Biochemist: The target is small ribosomal subunit protein uS9: MAQIIPTSQKGTKDKKRIEFLATGKRKNSIARVRLSSGDGTMVINERPLSTYFGRATLQMLVRQPFEETGTAGKFNVNVNVCGGGLSGQAGAVRHGISRALLKMNLDLRKPLKTAGFLTRDAREKERRKVGCRKARRRPQYSKR

The starting nanobody, numbered sequentially along its chain, is: EVQLVESGGGLVQAGGSLRLSCVASGITVSEEVMAWYRQPPGNERDWVATIFEEVPLYADSVKGRFTVSRDNAKNTLYLQMNSLEPEDTATYYCWDRQNEIWGQGTLVTVSS

Co-folded model of the target and the binder:
């Protein structure tokens, strides 16, 4: 009786997921981004983009890197973001998405740089990050 | 061992079309981020197109003229090049992002 439901077919063995990981920063906000192929699903702190960022302007901010690279609707992102307010968090997410896209294809640098999405507040390079605990973010590059 | 072998290059007149193939072994093409690059004579290697799973990306200079695709059954990456121009003359290379492996290249010459 247990196996009455037909199993899902196709792609059951394709477990080699391609993910590109990057960290984005804006003011006191830090975003850890996981980029993968998909239908454009965006999840922020385990919630849909439109639920987490209620203002349409912030949602557009998060989508901008995909629009500038012509990849809208083609990638899924899963983001853990903390620190700062929602506006700063949206900026950190945009920055992190842009860096993840760059890791996927280094030649997207030109449109992302021209749009200003690879730039963040440079003052954080020499200080420890605030908001998130250091154990949850990438190693600090205040110096080599 | 990962190996990429390009083919399909040749001499073609401006305005013509050509399809390049990159046969892969040691990887499954659908599980990699695959790309085409080209190196014009005497110049640096330039990005042409990337395919990430089902998502194609193109350099501005080739948008609308070139199409990257793959055939998973043949484990082969393709580059369809239409409306070729003399500046498209280059050696074309297949590239695997994750393994950072290049093929040997295939020469495309576009005469005016």

Structural biologist: Every structure and effect we discuss comes from a computed prediction of the interface, with nothing measured.

Biochemist: The first variant changes the binder twice. Glu31Arg in CDR1 replaces a residue resting against target Lys16, and Gln98Phe in CDR3 replaces one grazing target Ile18. How is binding affected?

Structural biologist: Positively, in the prediction, so this becomes the baseline. The binder shifts, with Phe98 settling against target Ile18 and Phe20, while Arg31 only brushes target Asp14, Lys15 and Ile18. An aromatic ring plausibly suits that hydrophobic patch, though this pair alone cannot separate the two changes.

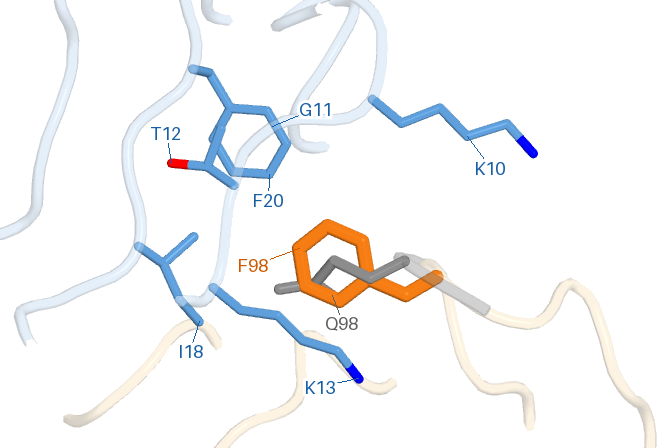
Gln98Phe near target Ile18, Phe20 and Lys10 to Lys13, with the old side chain gray, the new one orange and target residues blue. Each close-up shows one of several predicted models, with close polar atoms joined by dashes; only those that persist from model to model count as bonds in the text.

Biochemist: In CDR2, Thr50 hydrogen-bonds to Asn105 in a target loop. Does Thr50Ile help, hurt or do neither?

Structural biologist: It hurts predicted binding badly, leaving no reliable placement for the binder. Isoleucine has no hydroxyl, and this particular baseline may depend on that hydrogen bond.

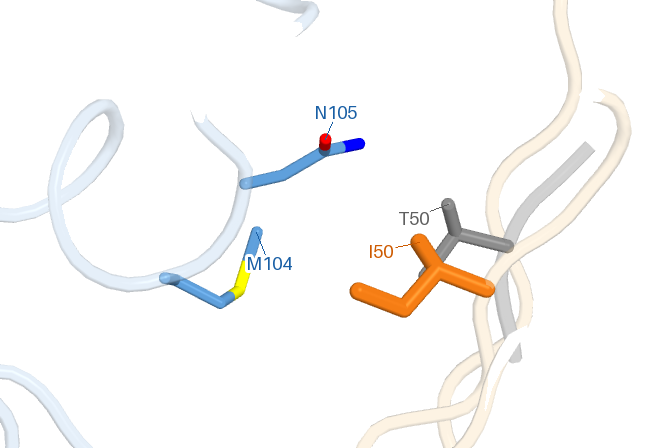
Thr50Ile beside target Met104 and Asn105.

Biochemist: Phe98Asp replaces the ring lying against target Ile18 and Phe20. What is the impact on binding strength?

Structural biologist: Predicted strength drops sharply, and the binding arrangement becomes uncertain. A short, charged side chain is probably a poor partner for two hydrophobic residues.

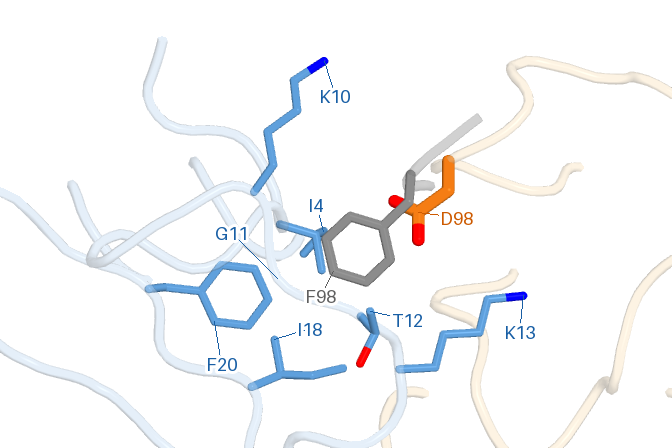
Phe98Asp with target residues including Ile4, Ile18 and Phe20.

Biochemist: Glu53 in CDR2 hydrogen-bonds to target Ser37 and the backbone of target Ile18. Does Glu53Ser raise, lower or preserve binding?

Structural biologist: It lowers computed binding greatly, and no dependable complex emerges. Serine can form hydrogen bonds too, but it is likely too short to reach both partners.

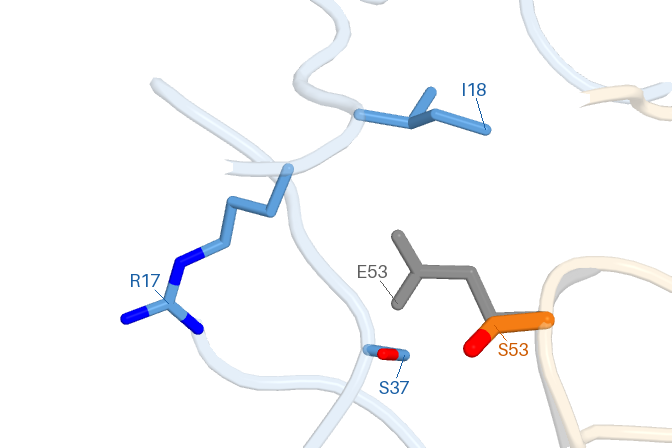
Glu53Ser overlaid on the baseline pose, near target Arg17, Ile18 and Ser37.

Biochemist: Leu57 in CDR2 nestles against target Thr71, Met104 and Asn105. Would Leu57Gly hurt the binder's grip?

Structural biologist: Yes, the modelled grip is far weaker, with no clear docking position. Glycine removes the whole side chain, probably leaving a gap and loosening the backbone.

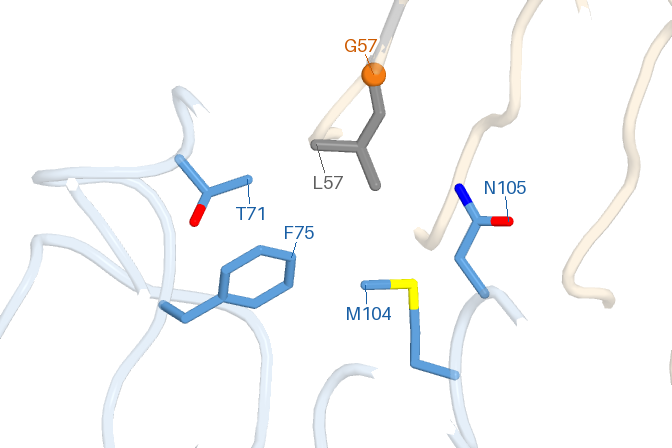
Leu57Gly overlaid on the baseline pose, near target Thr71, Phe75, Met104 and Asn105.

Biochemist: Back to Phe98 and its contacts with target Ile18 and Phe20. Is Phe98Met bad news?

Structural biologist: Yes, predicted binding suffers, though less than with aspartate. Met98 only skims target Phe20. It is hydrophobic, but its flexible chain seems to cover the patch less well than a broad ring.

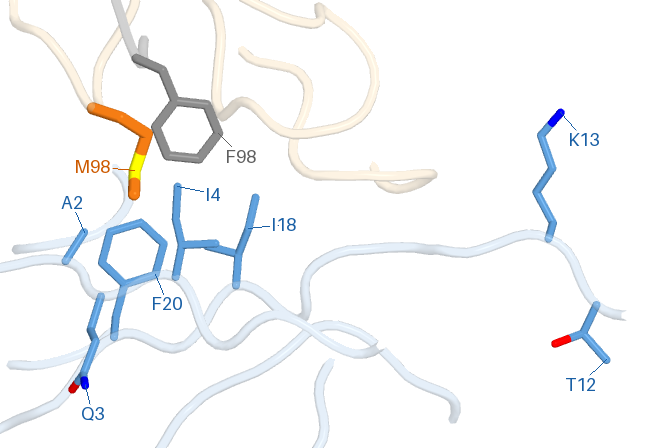
Phe98Met with target residues including Ile4, Ile18 and Phe20.

Biochemist: Arg31 makes only glancing contact with target Asp14, Lys15 and Ile18. How does Arg31Gly affect binding?

Structural biologist: Negatively, according to the prediction. Gly31 keeps just a faint contact with target Ile18. Such light contacts hardly explain the loss, though glycine may make CDR1 too flexible.

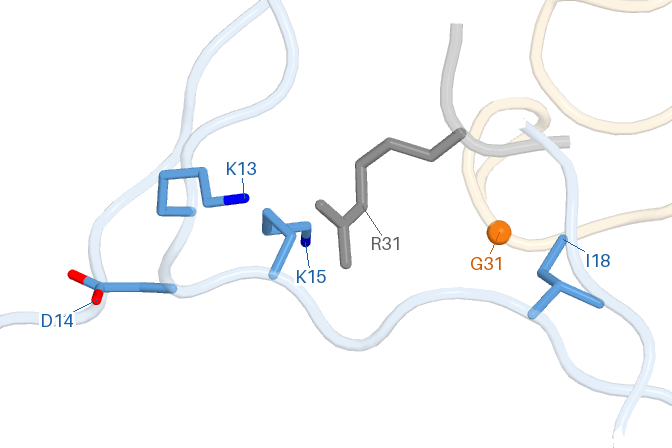
Arg31Gly near target Lys13, Asp14, Lys15 and Ile18.

Biochemist: Thr50Phe comes with Phe52His, both in CDR2. Thr50 bonds to target Asn105, while Phe52 sits among target Ile18, Phe20, Ser36, Phe75 and Met104. Helpful, harmful or neutral?

Structural biologist: Very harmful to expected binding, and the new contacts cannot be trusted. Histidine puts a polar ring in a largely hydrophobic site, while phenylalanine adds bulk and removes a hydroxyl. Either could be responsible.

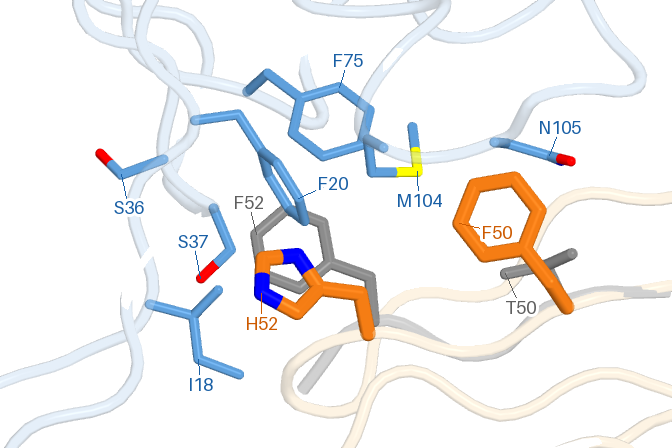
Thr50Phe and Phe52His overlaid on the baseline pose, near target Ile18, Phe20, Phe75, Met104 and Asn105.

Biochemist: What does Phe98Arg, again replacing the ring against target Ile18 and Phe20, do to binding strength?

Structural biologist: Computed strength falls steeply, without a convincing pose. Both charges fare badly here, which suggests that the patch needs a nonpolar partner.

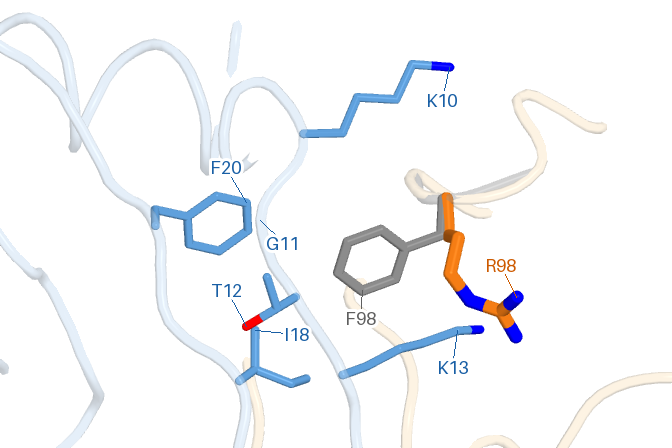
Phe98Arg overlaid on the baseline pose, near target Lys10 to Lys13, Ile18 and Phe20.

Biochemist: Consider Arg31Pro, where arginine brushes target Asp14, Lys15 and Ile18. Does binding rise, fall or hold?

Structural biologist: It is predicted to fall a long way, and the binder's position is unresolved. Proline restricts the backbone and may distort CDR1. Taken with glycine, this hints that loop shape matters here.

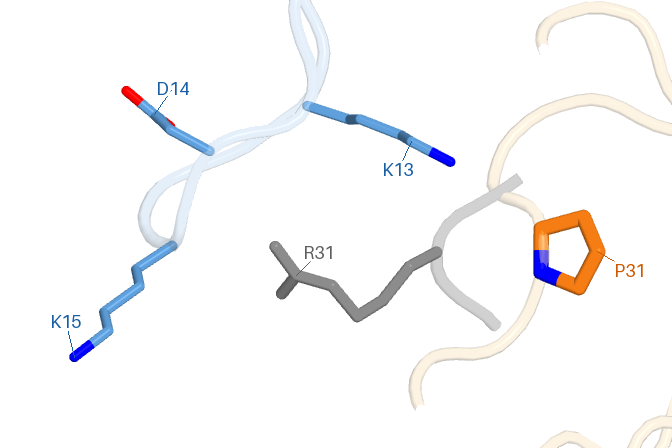
Arg31Pro overlaid on the baseline pose, near target Lys13, Asp14 and Lys15.

Biochemist: Would Phe52Ile weaken the grip? It replaces the ring surrounded by target Ile18, Phe20, Ser36, Phe75 and Met104.

Structural biologist: Yes, severely in the prediction, which finds no trustworthy arrangement. Isoleucine is still hydrophobic, so this site probably needs the size and flat shape of phenylalanine too.

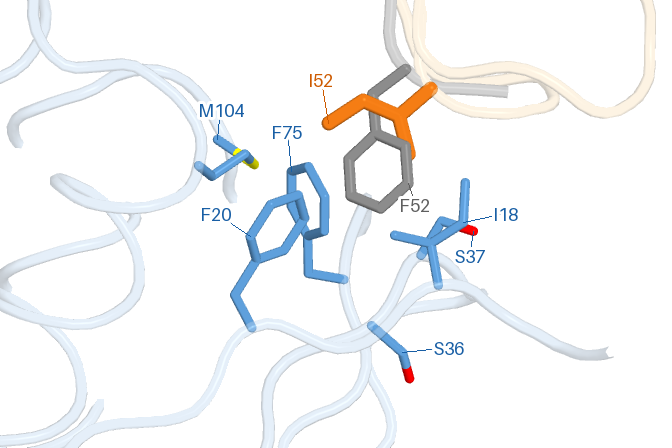
Phe52Ile among target residues including Ile18, Phe20, Phe75 and Met104.

Biochemist: Val33 in CDR1 leans on target Phe20, and Thr50 bonds to target Asn105. Is Val33Tyr with Thr50Ser bad news?

Structural biologist: Yes, modelled binding suffers heavily and the docking is uncertain. Tyrosine may crowd the hydrophobic patch, or serine may fit more loosely without threonine's methyl group. The two effects cannot be separated.

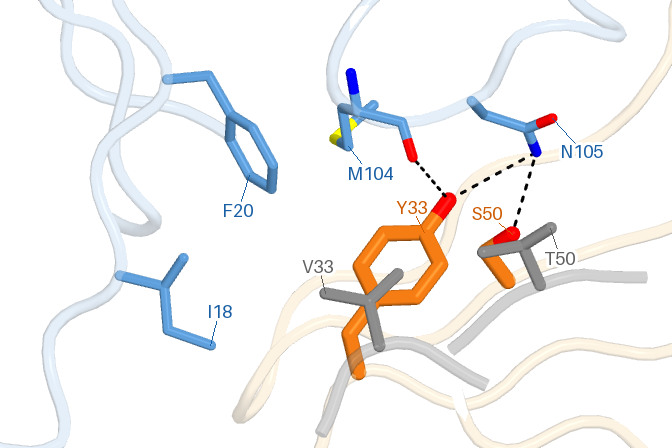
Val33Tyr and Thr50Ser near target Ile18, Phe20, Met104 and Asn105.

Biochemist: Pro56 in CDR2 has no consistent contact with the target. How does binding respond to Pro56Glu?

Structural biologist: Predicted binding improves, making this the baseline. The backbone of Glu56 hydrogen-bonds to target Lys74, perhaps because removing proline frees the main chain and restores its amide hydrogen.

The neighbors adjust too. Binder Glu53 meets target Arg17, binder Glu54 bonds to target Ser37, and binder Leu57 reaches target Lys74. Meanwhile, binder Phe52, Glu53 and Val55 lose their packing against target Ser36, Ser37 and Lys74, respectively.

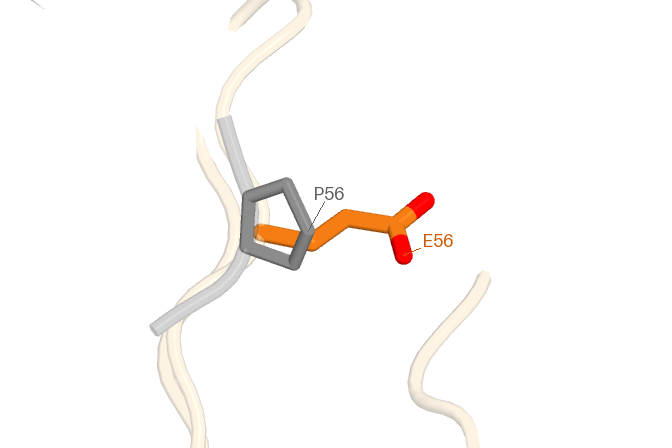
Pro56Glu, with no target residue close enough to be drawn.

Biochemist: Glu56Pro is paired with Arg97Glu in CDR3. Glu56 has that bond to target Lys74, and Arg97 hydrogen-bonds to the backbone of Lys103 in a target helix. Does the pair help, hurt or do neither?

Structural biologist: It hurts greatly in the prediction, leaving no credible complex. Restoring proline presumably surrenders the previous gain, and a glutamate side chain cannot donate a hydrogen bond as arginine does. Each change's share is unclear.

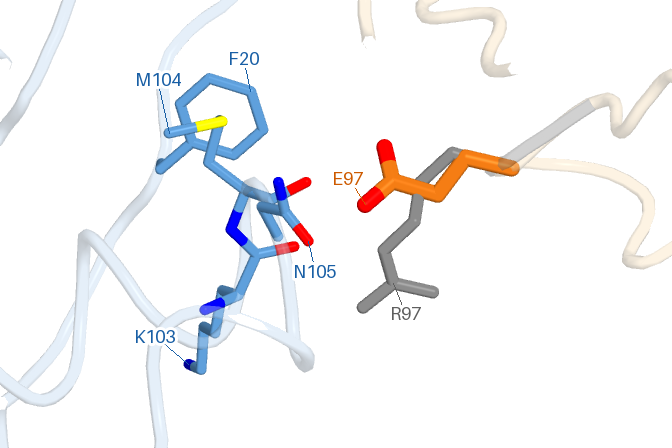
Arg97Glu overlaid on the baseline pose, near target Phe20, Lys103, Met104 and Asn105.

Biochemist: Arg97Lys alters the same partner of the target's Lys103 backbone. What is its impact?

Structural biologist: Computed binding strength increases, and the change joins the baseline. Lys97 keeps the hydrogen bond and also lies against target Met104, while binder Val55 gains contact with target Phe75. The slimmer lysine tip may fit beside the helix more easily.

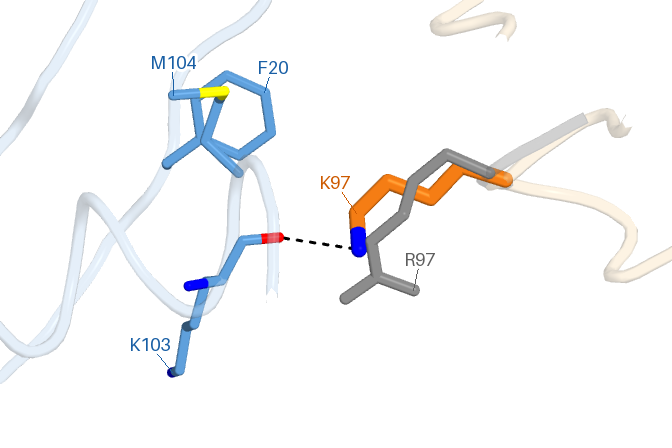
Arg97Lys near target Phe20, Lys103 and Met104.

Biochemist: Glu32 in CDR1 just grazes target Ile18. Does Glu32Asp raise, lower or preserve binding?

Structural biologist: It roughly preserves predicted binding, so the baseline keeps Glu32. Asp32 grazes the same residue, and binder Arg31 comes near the similarly charged target Lys16. Shortening a peripheral side chain while keeping its charge seems to matter little.

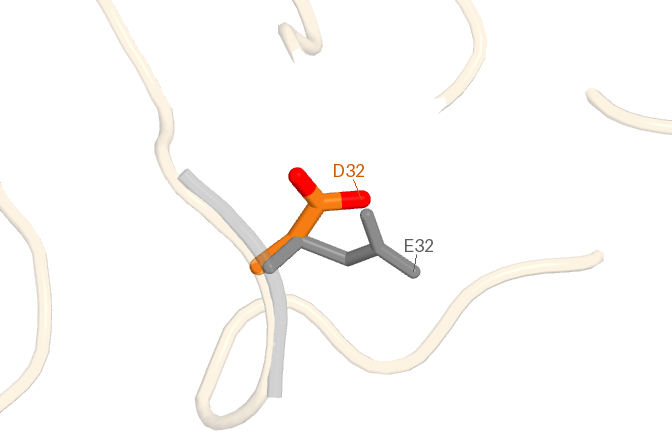
Glu32Asp, with no target residue near enough to be shown.

Biochemist: In this baseline, Thr50 only lightly contacts target Asn105. Would Thr50Ile hurt the grip here?

Structural biologist: No, it improves the modelled grip and enters the baseline. Ile50 fits against target Asn105. Earlier, this same change removed a hydrogen bond, but that bond is already absent after Pro56Glu and Arg97Lys. Isoleucine therefore probably adds packing at little cost.

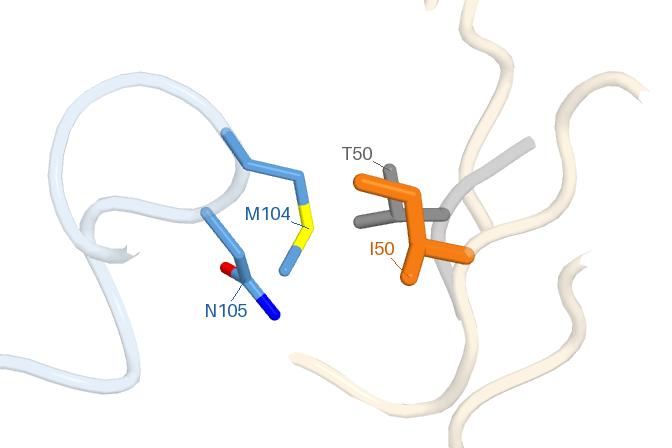
Thr50Ile beside target Met104 and Asn105.

Biochemist: Lys97 bonds to the backbone of target Lys103 and rests on target Met104. Is Lys97Tyr bad news?

Structural biologist: Yes, expected binding suffers greatly, with no well-defined pose, so Lys97 stays. A rigid, bulky ring probably cannot reach that backbone as a flexible, positively charged side chain can.

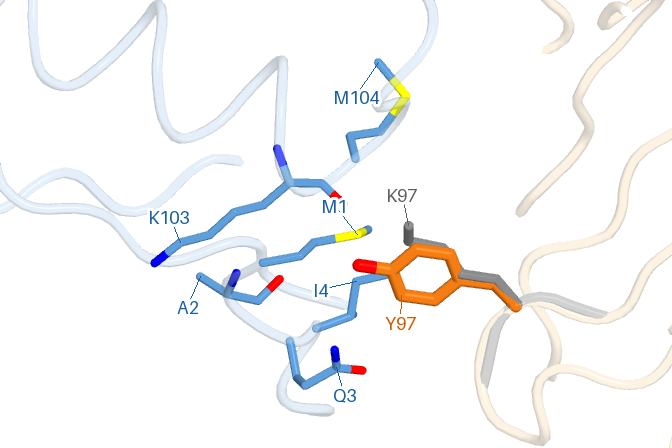
Lys97Tyr overlaid on the baseline pose, near target Met1 to Ile4, Lys103 and Met104.

Biochemist: Which design comes out best overall?

Structural biologist: The one carrying Glu31Arg, Thr50Ile, Pro56Glu, Arg97Lys and Gln98Phe. Its predicted binding is far better than the starting design's, and its interface is modelled with confidence.

Its sequence is: EVQLVESGGGLVQAGGSLRLSCVASGITVSREVMAWYRQPPGNERDWVAIIFEEVELYADSVKGRFTVSRDNAKNTLYLQMNSLEPEDTATYYCWDKFNEIWGQGTLVTVSS

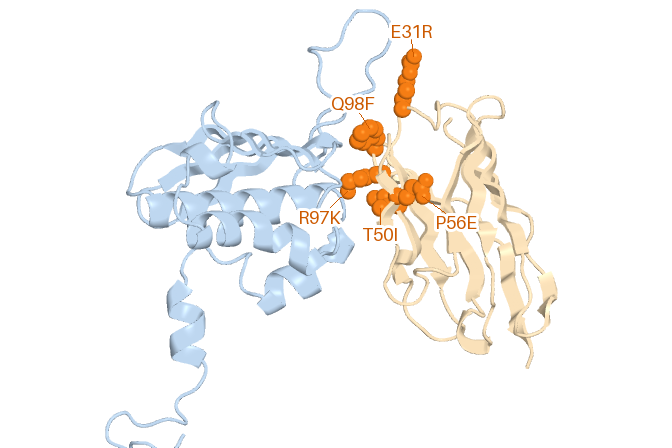
The whole final complex, with the target pale blue, the binder pale orange and side chains that differ from the start as orange spheres.

Biochemist: What does this target want from a binder?

Structural biologist: The predictions favor a hydrophobic center. Binder Phe52 sits among target Ile18, Phe20, Phe75 and Met104, and binder Phe98 ends up against target Ile4 and Ile18. Binder Leu57 adds nonpolar bulk against target Thr71, Lys74 and Met104.

Around that center, they favor well-placed hydrogen bonds: from binder Glu53 to target Ile18 and Ser37, from the binder's Glu56 backbone to target Lys74, and from binder Lys97 to the target's Lys103 backbone. Binder Glu54 also forms a salt bridge with target Arg17, and framework Tyr37 and Trp47 meet target Asp107, though no variant tests those three.

In the binder, they disfavor charge at 98, replacing either central phenylalanine, shortening 53 or 57, glycine or proline at 31, proline at 56 and tyrosine at 97. Position 50 depends on its surroundings: threonine is favored while it hydrogen-bonds to target Asn105, and isoleucine once that bond is gone.